Scientist: The target is a winged helix-turn-helix domain-containing protein from Nocardioides, possibly just one domain of it: MHEVQGIRVDPVDRRVWVDGDEVAFSRKEFDLLHALIARAGQVVSREELMRDVWNTTFWTSSKTIDVHLGWIRRKLNDDSRRPHLITTLRGRGLRFETEAPVRAS

The starting design is a 69-residue minibinder: PPEYTEDYFYAVGEGSDTPAEARRKLVRILRRIVRRYGPNSREAQLYKQLFQLFNDDDEAEFRRLLAAQ

In silico complex, binder last:
């Protein structure tokens, strides 16, 4: 069981709650979310995500990650313009944030 | 870009609010590609491979869709 910023993920039953409300996730959506929240606060590389979620070490594009992330953000109410849950770090990977980002000033 | 390209495939995904919506659109596109180029064409095989990235569902459904043209 993982719980960060009001998002709760049960990896045994493959269930997700967003601020107490259960939300249905597709298999790939769940696997991507689980891979990130289980490592909250850490950068997870695109290579690791392709291996762990898409079961491949040979791929020509990781754009499927970005498509699925868009669907996940919608379900988590994570604003793509100013995300507070999942950050894309260009050239490095993705991170599930342990706390909402603090704005300068 | 043409419908048979990888870039078009991902654009449909990005333009869809749900995996189910994306799947419906991509199945229609795959049907057009199969009709235009044939079920065993490079264009149809590319789309089948890309679709596996979005859909864990029954591979037999895919084969049925390709054969039902």
């Amino acid at each position: 069981m993982h719980e960060v910023q009001g998002i709760r993920v049960d990896p045994v039953d493959r269930r997700v709650w967003v601020d107490g409300d259960e939300v249905a996730f597709s298999r790939k959506e769940f696997d991507l979310l689980h891979a990130l929240i289980a490592r909250a606060g850490q950068v997870v590389s695109r290579e690791e995500l392709m291996r762990d979620v898409w079961n491949t070490t040979f791929w020509t594009s990781s754009k499927t990650i970005d498509v699925h992330l868009g669907w996940i953000r919608r379900k988590l109410n994570d604003d793509s313009r100013r995300p507070h849950l999942i950050t894309t770090l260009r050239g490095r990977g993705l991170r599930f944030e342990t706390e909402a980002p603090v704005r300068a000033s | 870009p043409p419908e048979y390209t990888e870039d078009y495939f991902y654009a449909v995904g990005e333009g869809s609010d749900t995996p189910a919506e994306a799947r419906r659109k991509l199945v229609r596109i795959l049907r057009r590609i199969v009709r235009r180029y044939g079920p065993n064409s490079r264009e149809a095989q590319l789309y089948k491979q890309l679709f596996q990235l979005f859909n864990d569902d029954d591979e037999a459904e895919f084969r049925r869709l390709l054969a039902a043209q």

Where do they meet?

Colleague: Mostly along a target helix bearing Lys63, Thr64, Val67, His68, Trp71 and Arg74, with Arg27, Glu29 and Trp54 also involved. The binder faces them with three helices and two loops. All structures and binding effects here are computed predictions, not experimental results.

Scientist: The reference is the best design so far, initially the starting one. Is binding gained or reduced with asparagine in place of Glu14, in the binder's first helix?

Colleague: Greatly reduced, in the prediction. Glu14 only grazes the target's Val67, yet with asparagine the binder cannot be placed reliably. That faint contact doesn't explain it, though asparagine's poor helix-forming tendency might contribute.

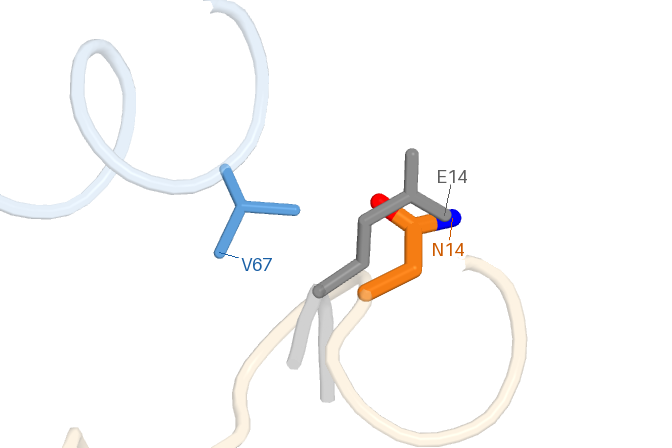
Asparagine in place of binder Glu14 near target Val67, with the old side chain gray, the new one orange and target residues blue. Throughout, dashed lines are the polar contacts of just the one model drawn; the discussion ignores those that don't recur across predictions.

Scientist: True or false: alanine in place of neighbouring Gly13 would cost the binder some binding.

Colleague: False; it is predicted to gain. Either residue just brushes the target's Val67 and Trp71, so alanine may act by steadying the helix. The binder's Glu6, Glu14 and Pro19 pick up the target's Ser61, Val67 and Ser26 respectively, while binder Asp17 stops resting against target Arg74. Ala13 joins the reference.

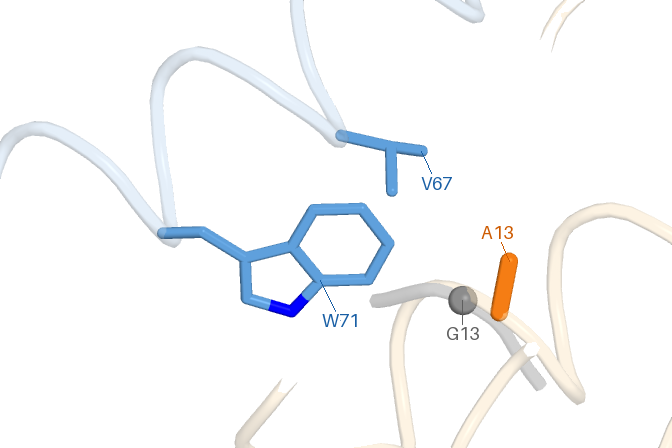
Alanine in place of binder Gly13, beside target Val67 and Trp71.

Scientist: Can I order isoleucine in place of Pro19, in the second helix, with tyrosine in place of the loop residue Asp56, without worrying about losing binding?

Colleague: No, predicted binding drops. Pro19 nestles against the target's Ser26, Glu29 and Trp71, and isoleucine keeps only Trp71. Asp56 touches the target's Arg27 and hydrogen-bonds to its Lys28 backbone, whereas tyrosine finds no lasting partner. Either loss could be responsible, and the reference stands.

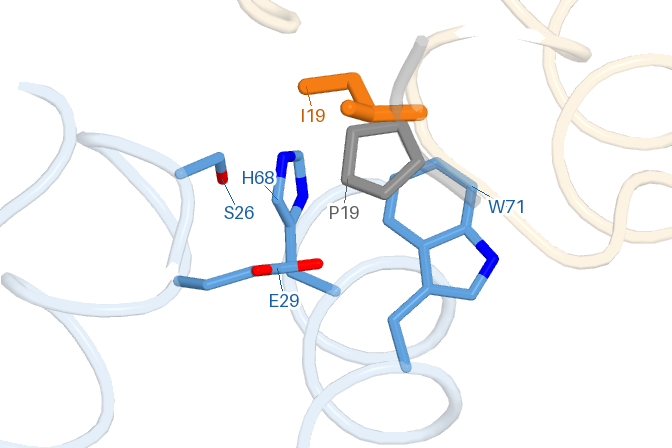
Isoleucine in place of binder Pro19, with target Ser26, Glu29, His68 and Trp71.

Scientist: Which way does affinity move with asparagine in place of Gln49 and phenylalanine in place of Asn55, both in the third helix?

Colleague: Upward, as modelled, and both are carried forward. Position 49 has no persistent target contact before or after, and Phe55 gives up Asn55's glancing touch on the target's Lys28. Binder Asp56 gains a salt bridge to that lysine, but contacts with the target's Ser61, Thr64 and Val67 are lost elsewhere. The contacts offer no clear explanation, and neither mutation can be credited alone.

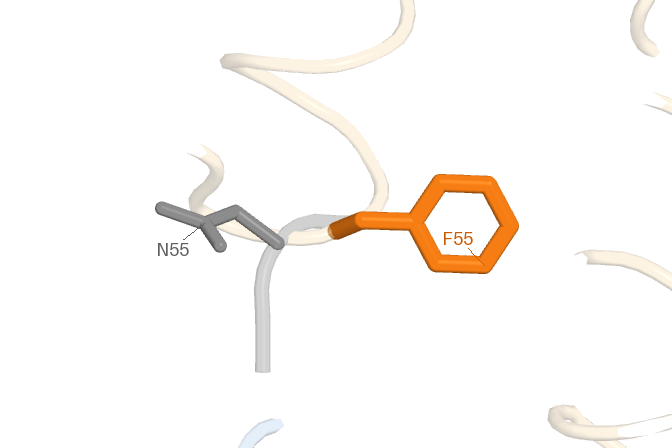
Phenylalanine in place of binder Asn55, with no target residue close enough to draw.

Scientist: What's the verdict on glutamine in place of Glu14 plus leucine in place of Phe54, in the third helix?

Colleague: Neutral. Predicted binding is about the same, so the reference stays. Leucine covers the same target residues as phenylalanine, Thr64, Val67, His68 and Trp71, and adds a backbone hydrogen bond with His68. Gln14 settles against Val67, which Glu14 only skims. A large aliphatic side chain seems able to replace the ring, at least alongside Gln14.

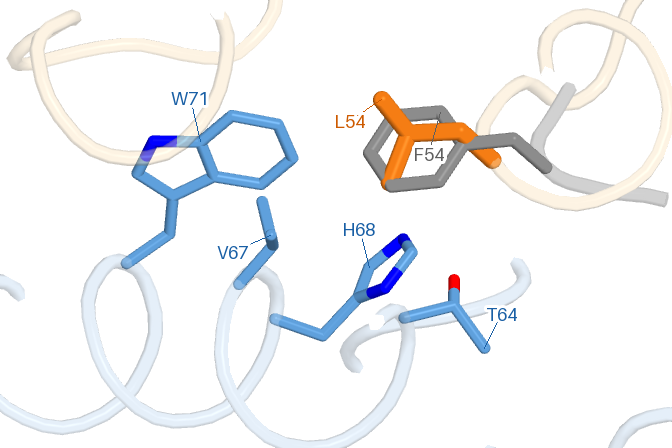
Leucine in place of binder Phe54, against target Thr64, Val67, His68 and Trp71.

Scientist: Is binding gained or reduced with valine in place of Ala13 and tryptophan in place of Pro19?

Colleague: Sharply reduced, by prediction, with no dependable bound arrangement. In the reference, Ala13 and Pro19 both lie by the target's Trp71, with Pro19 also against Glu29. Larger side chains may crowd that spot, but I can't separate the two. Neither is kept.

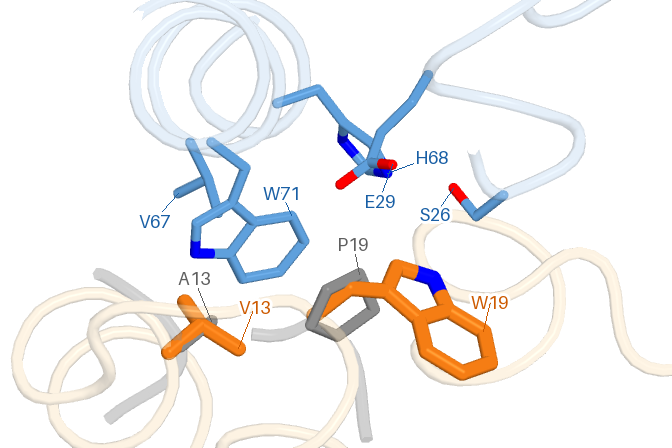
Tryptophan in place of binder Pro19 and valine in place of Ala13, with target Ser26, Glu29, Val67, His68 and Trp71.

Scientist: True or false: glycine in place of Asp56 would cost some binding.

Colleague: False; computed binding improves. Aspartate's salt bridge with the target's Lys28 goes, but glycine makes a backbone hydrogen bond with the target's Arg27, and Glu61 in the binder's fourth helix forms a salt bridge to that same arginine. Glycine's flexibility may let the loop adopt a shape that suits both. This becomes the reference.

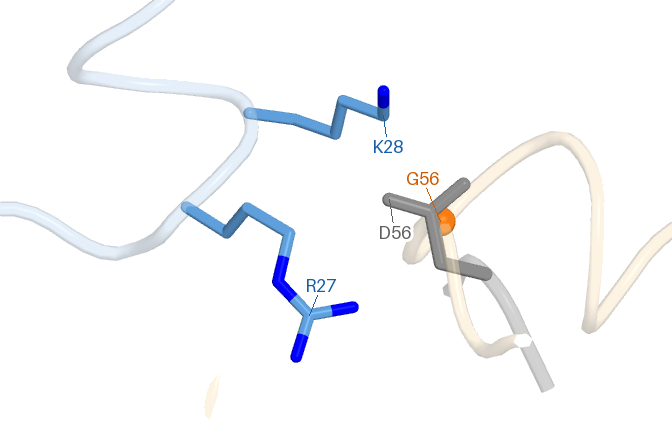
Glycine in place of binder Asp56, near target Arg27 and Lys28.

Scientist: Can I safely order threonine in place of Tyr10, in the first helix?

Colleague: No, binding is expected to fall. Tyrosine lies across the target's Lys63 and Thr64. Threonine keeps Lys63 and touches the target's Trp59, but loses Thr64. Tyrosine's particular shape and chemistry probably suit this surface better, so it stays.

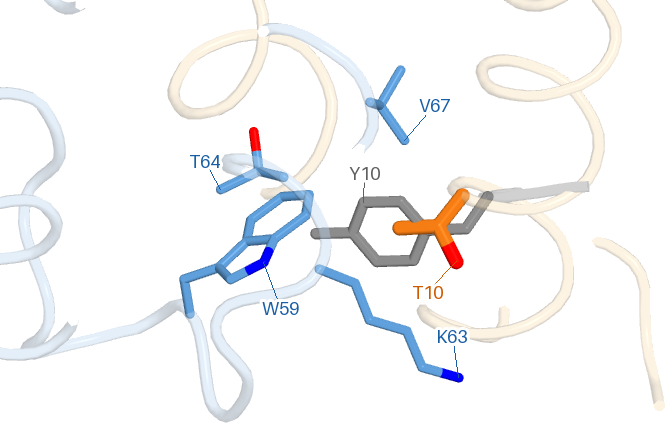
Threonine in place of binder Tyr10, with target Trp59, Lys63, Thr64 and Val67.

Scientist: Which direction does affinity take with histidine in place of Gly56?

Colleague: Steeply downward, in the prediction. Histidine leans on the target's Arg27 and Lys28 and hydrogen-bonds to the lysine. However, Arg27 loses both the backbone hydrogen bond and the salt bridge from binder Glu61. That arrangement appears to be worth more than the new contacts, and Gly56 remains.

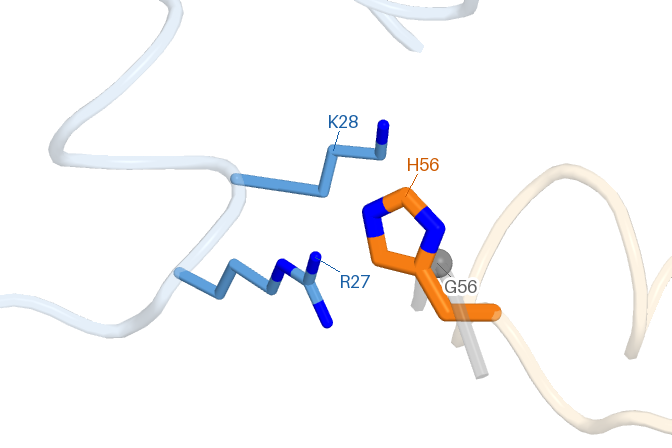
Histidine in place of binder Gly56, beside target Arg27 and Lys28.

Scientist: What's the verdict on glycine in place of Ala22, in the second helix?

Colleague: Neutral, with modelled binding essentially unchanged. Alanine's methyl group touches the target's Trp71 and glycine loses that contact, which suggests it contributes little. The reference keeps alanine.

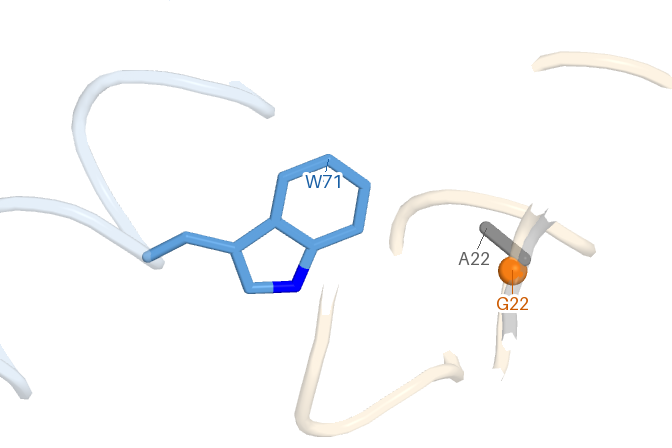
Glycine in place of binder Ala22, near target Trp71.

Scientist: Is binding gained or reduced with valine in place of Phe54?

Colleague: Reduced, according to the prediction. Valine touches the target's His68 and makes a backbone hydrogen bond with it, but no longer reaches Thr64, Val67 or Trp71. The binder's Glu14 and Glu61 also lose their salt bridges, although its Asp7 gains one. Since leucine spans this patch, valine is probably too short. Phe54 stays.

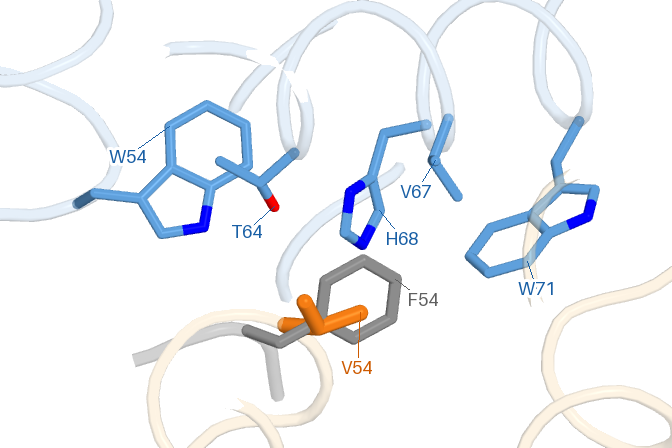
Valine in place of binder Phe54, with target Trp54, Thr64, Val67, His68 and Trp71.

Scientist: True or false: asparagine in place of Leu53, in the third helix, would cost some binding.

Colleague: False; predicted binding is retained at about the same level. Both residues lie against the target's Trp54 and make a backbone hydrogen bond with it, and asparagine adds a bond to that tryptophan's backbone. Keeping those contacts seems to matter more than being hydrophobic. The reference is unchanged.

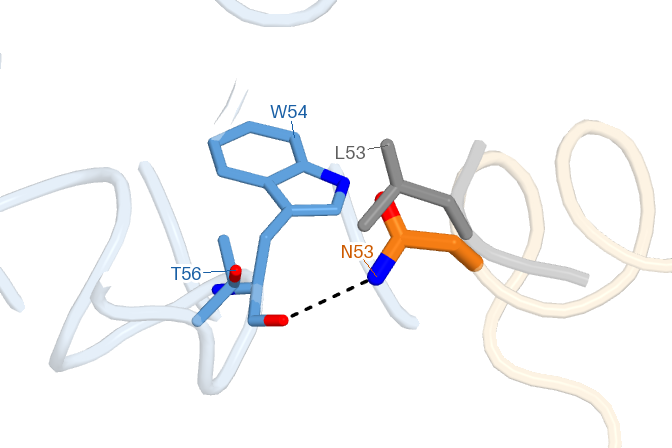
Asparagine in place of binder Leu53, by target Trp54 and Thr56.

Scientist: Can I order threonine in place of Pro19 with isoleucine in place of Leu53 and expect to keep binding?

Colleague: No, the computed loss is large. Threonine still touches the target's Ser26 and Trp71, but trades proline's close fit against Glu29 for a hydrogen bond. Isoleucine keeps the backbone bond with the target's Trp54 but no longer lies against it, perhaps because it branches nearer the backbone. Either could be at fault, and both are dropped.

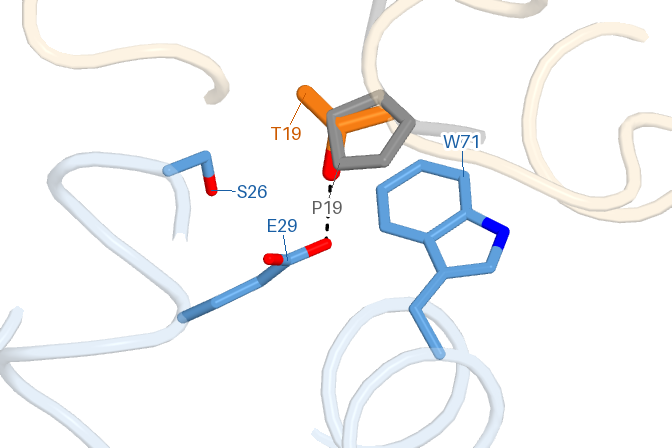
Threonine in place of binder Pro19, with target Ser26, Glu29 and Trp71.

Scientist: Where does affinity go with phenylalanine in place of Tyr10 and leucine in place of Phe54?

Colleague: Far downward, as predicted, so neither is adopted. Phe10 keeps the target's Lys63 and Thr64 and adds Val67, while Leu54 again covers phenylalanine's patch and bonds with His68. Binder Gly56 loses its hydrogen bond to target Arg27, but the contacts hardly explain so large a fall. Leucine's earlier tolerance casts suspicion on the missing tyrosine hydroxyl, though that step has a different partner mutation and reference.

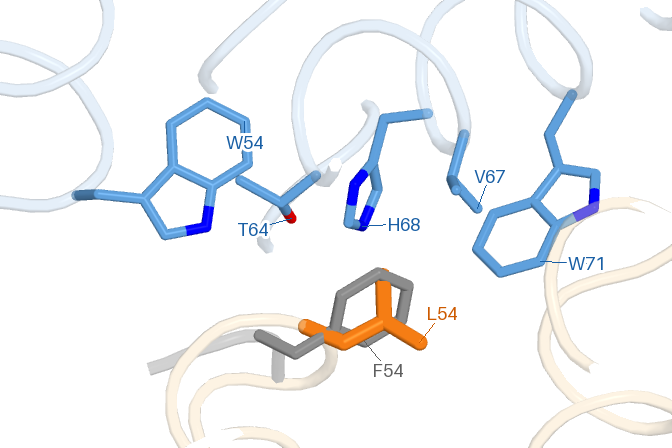
Leucine in place of binder Phe54, with target Trp54, Thr64, Val67, His68 and Trp71.

Scientist: What's the verdict on tryptophan in place of Tyr10 with alanine in place of the loop residue Thr18?

Colleague: Unfavourable, with weaker predicted binding, and the reference holds. Tryptophan meets the target's Lys63 and Thr64 as tyrosine does, and position 18 only skims the target's Trp71 either way. The contacts reveal neither the cause nor which mutation is responsible.

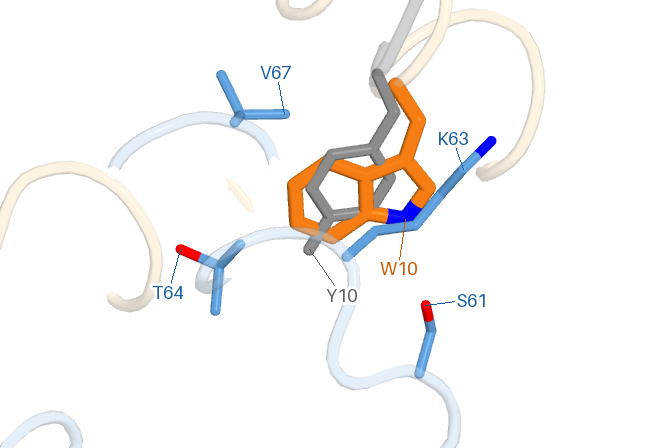
Tryptophan in place of binder Tyr10, with target Ser61, Lys63, Thr64 and Val67.

Scientist: Is binding gained or reduced with glutamate in place of Tyr10?

Colleague: Reduced, as modelled. Glutamate hydrogen-bonds to the target's Ser61 and still touches Lys63, but forms no salt bridge with it and loses Thr64. A negative charge apparently doesn't make up for tyrosine's fit, so Tyr10 is retained.

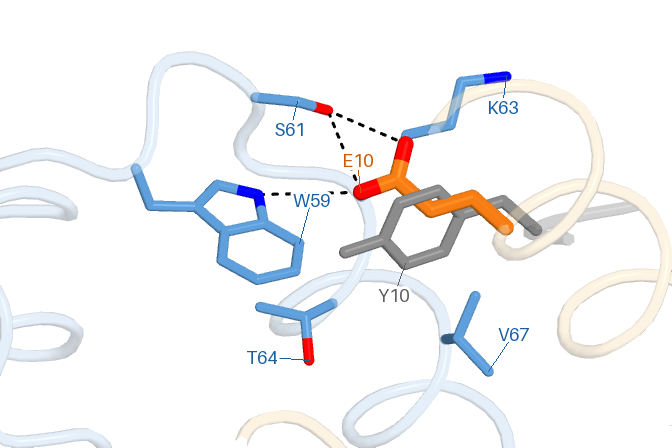
Glutamate in place of binder Tyr10, with target Trp59, Ser61, Lys63, Thr64 and Val67.

Scientist: Which design is best overall?

Colleague: The one carrying Ala13, Asn49, Phe55 and Gly56. It is predicted to bind far better than the start, with a confidently modelled interface.

Its sequence is: PPEYTEDYFYAVAEGSDTPAEARRKLVRILRRIVRRYGPNSREAQLYKNLFQLFFGDDEAEFRRLLAAQ

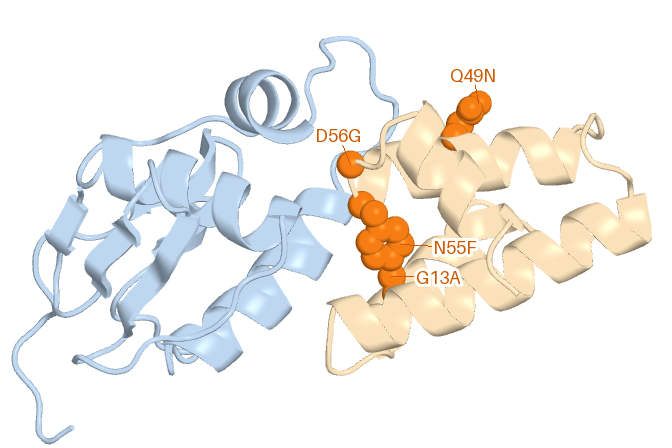
The whole final complex, with the target pale blue, the binder pale orange and side chains that differ from the start as orange spheres.

Scientist: So what does this target want from a binder?

Colleague: The predictions favour a large hydrophobic side chain at binder position 54, spanning the target's Thr64, Val67, His68 and Trp71, and tyrosine at 10, across its Lys63 and Thr64. They favour glycine at 56, with the binder's Glu61 also engaging the target's Arg27, and alanine over glycine at 13. Position 53 accepts leucine or asparagine against the target's Trp54. Proline at 19, beside the target's Trp71, looks worth keeping, though it is only ever replaced alongside another mutation.

Around that core, the binder's Glu14 and Asp17 form salt bridges with the target's Lys63 and Arg74, and its Ser16 makes a backbone hydrogen bond with Trp71. The predictions argue against asparagine at 14, valine at 54, histidine at 56, and threonine or glutamate at 10. They also warn against equating extra contacts with tighter binding.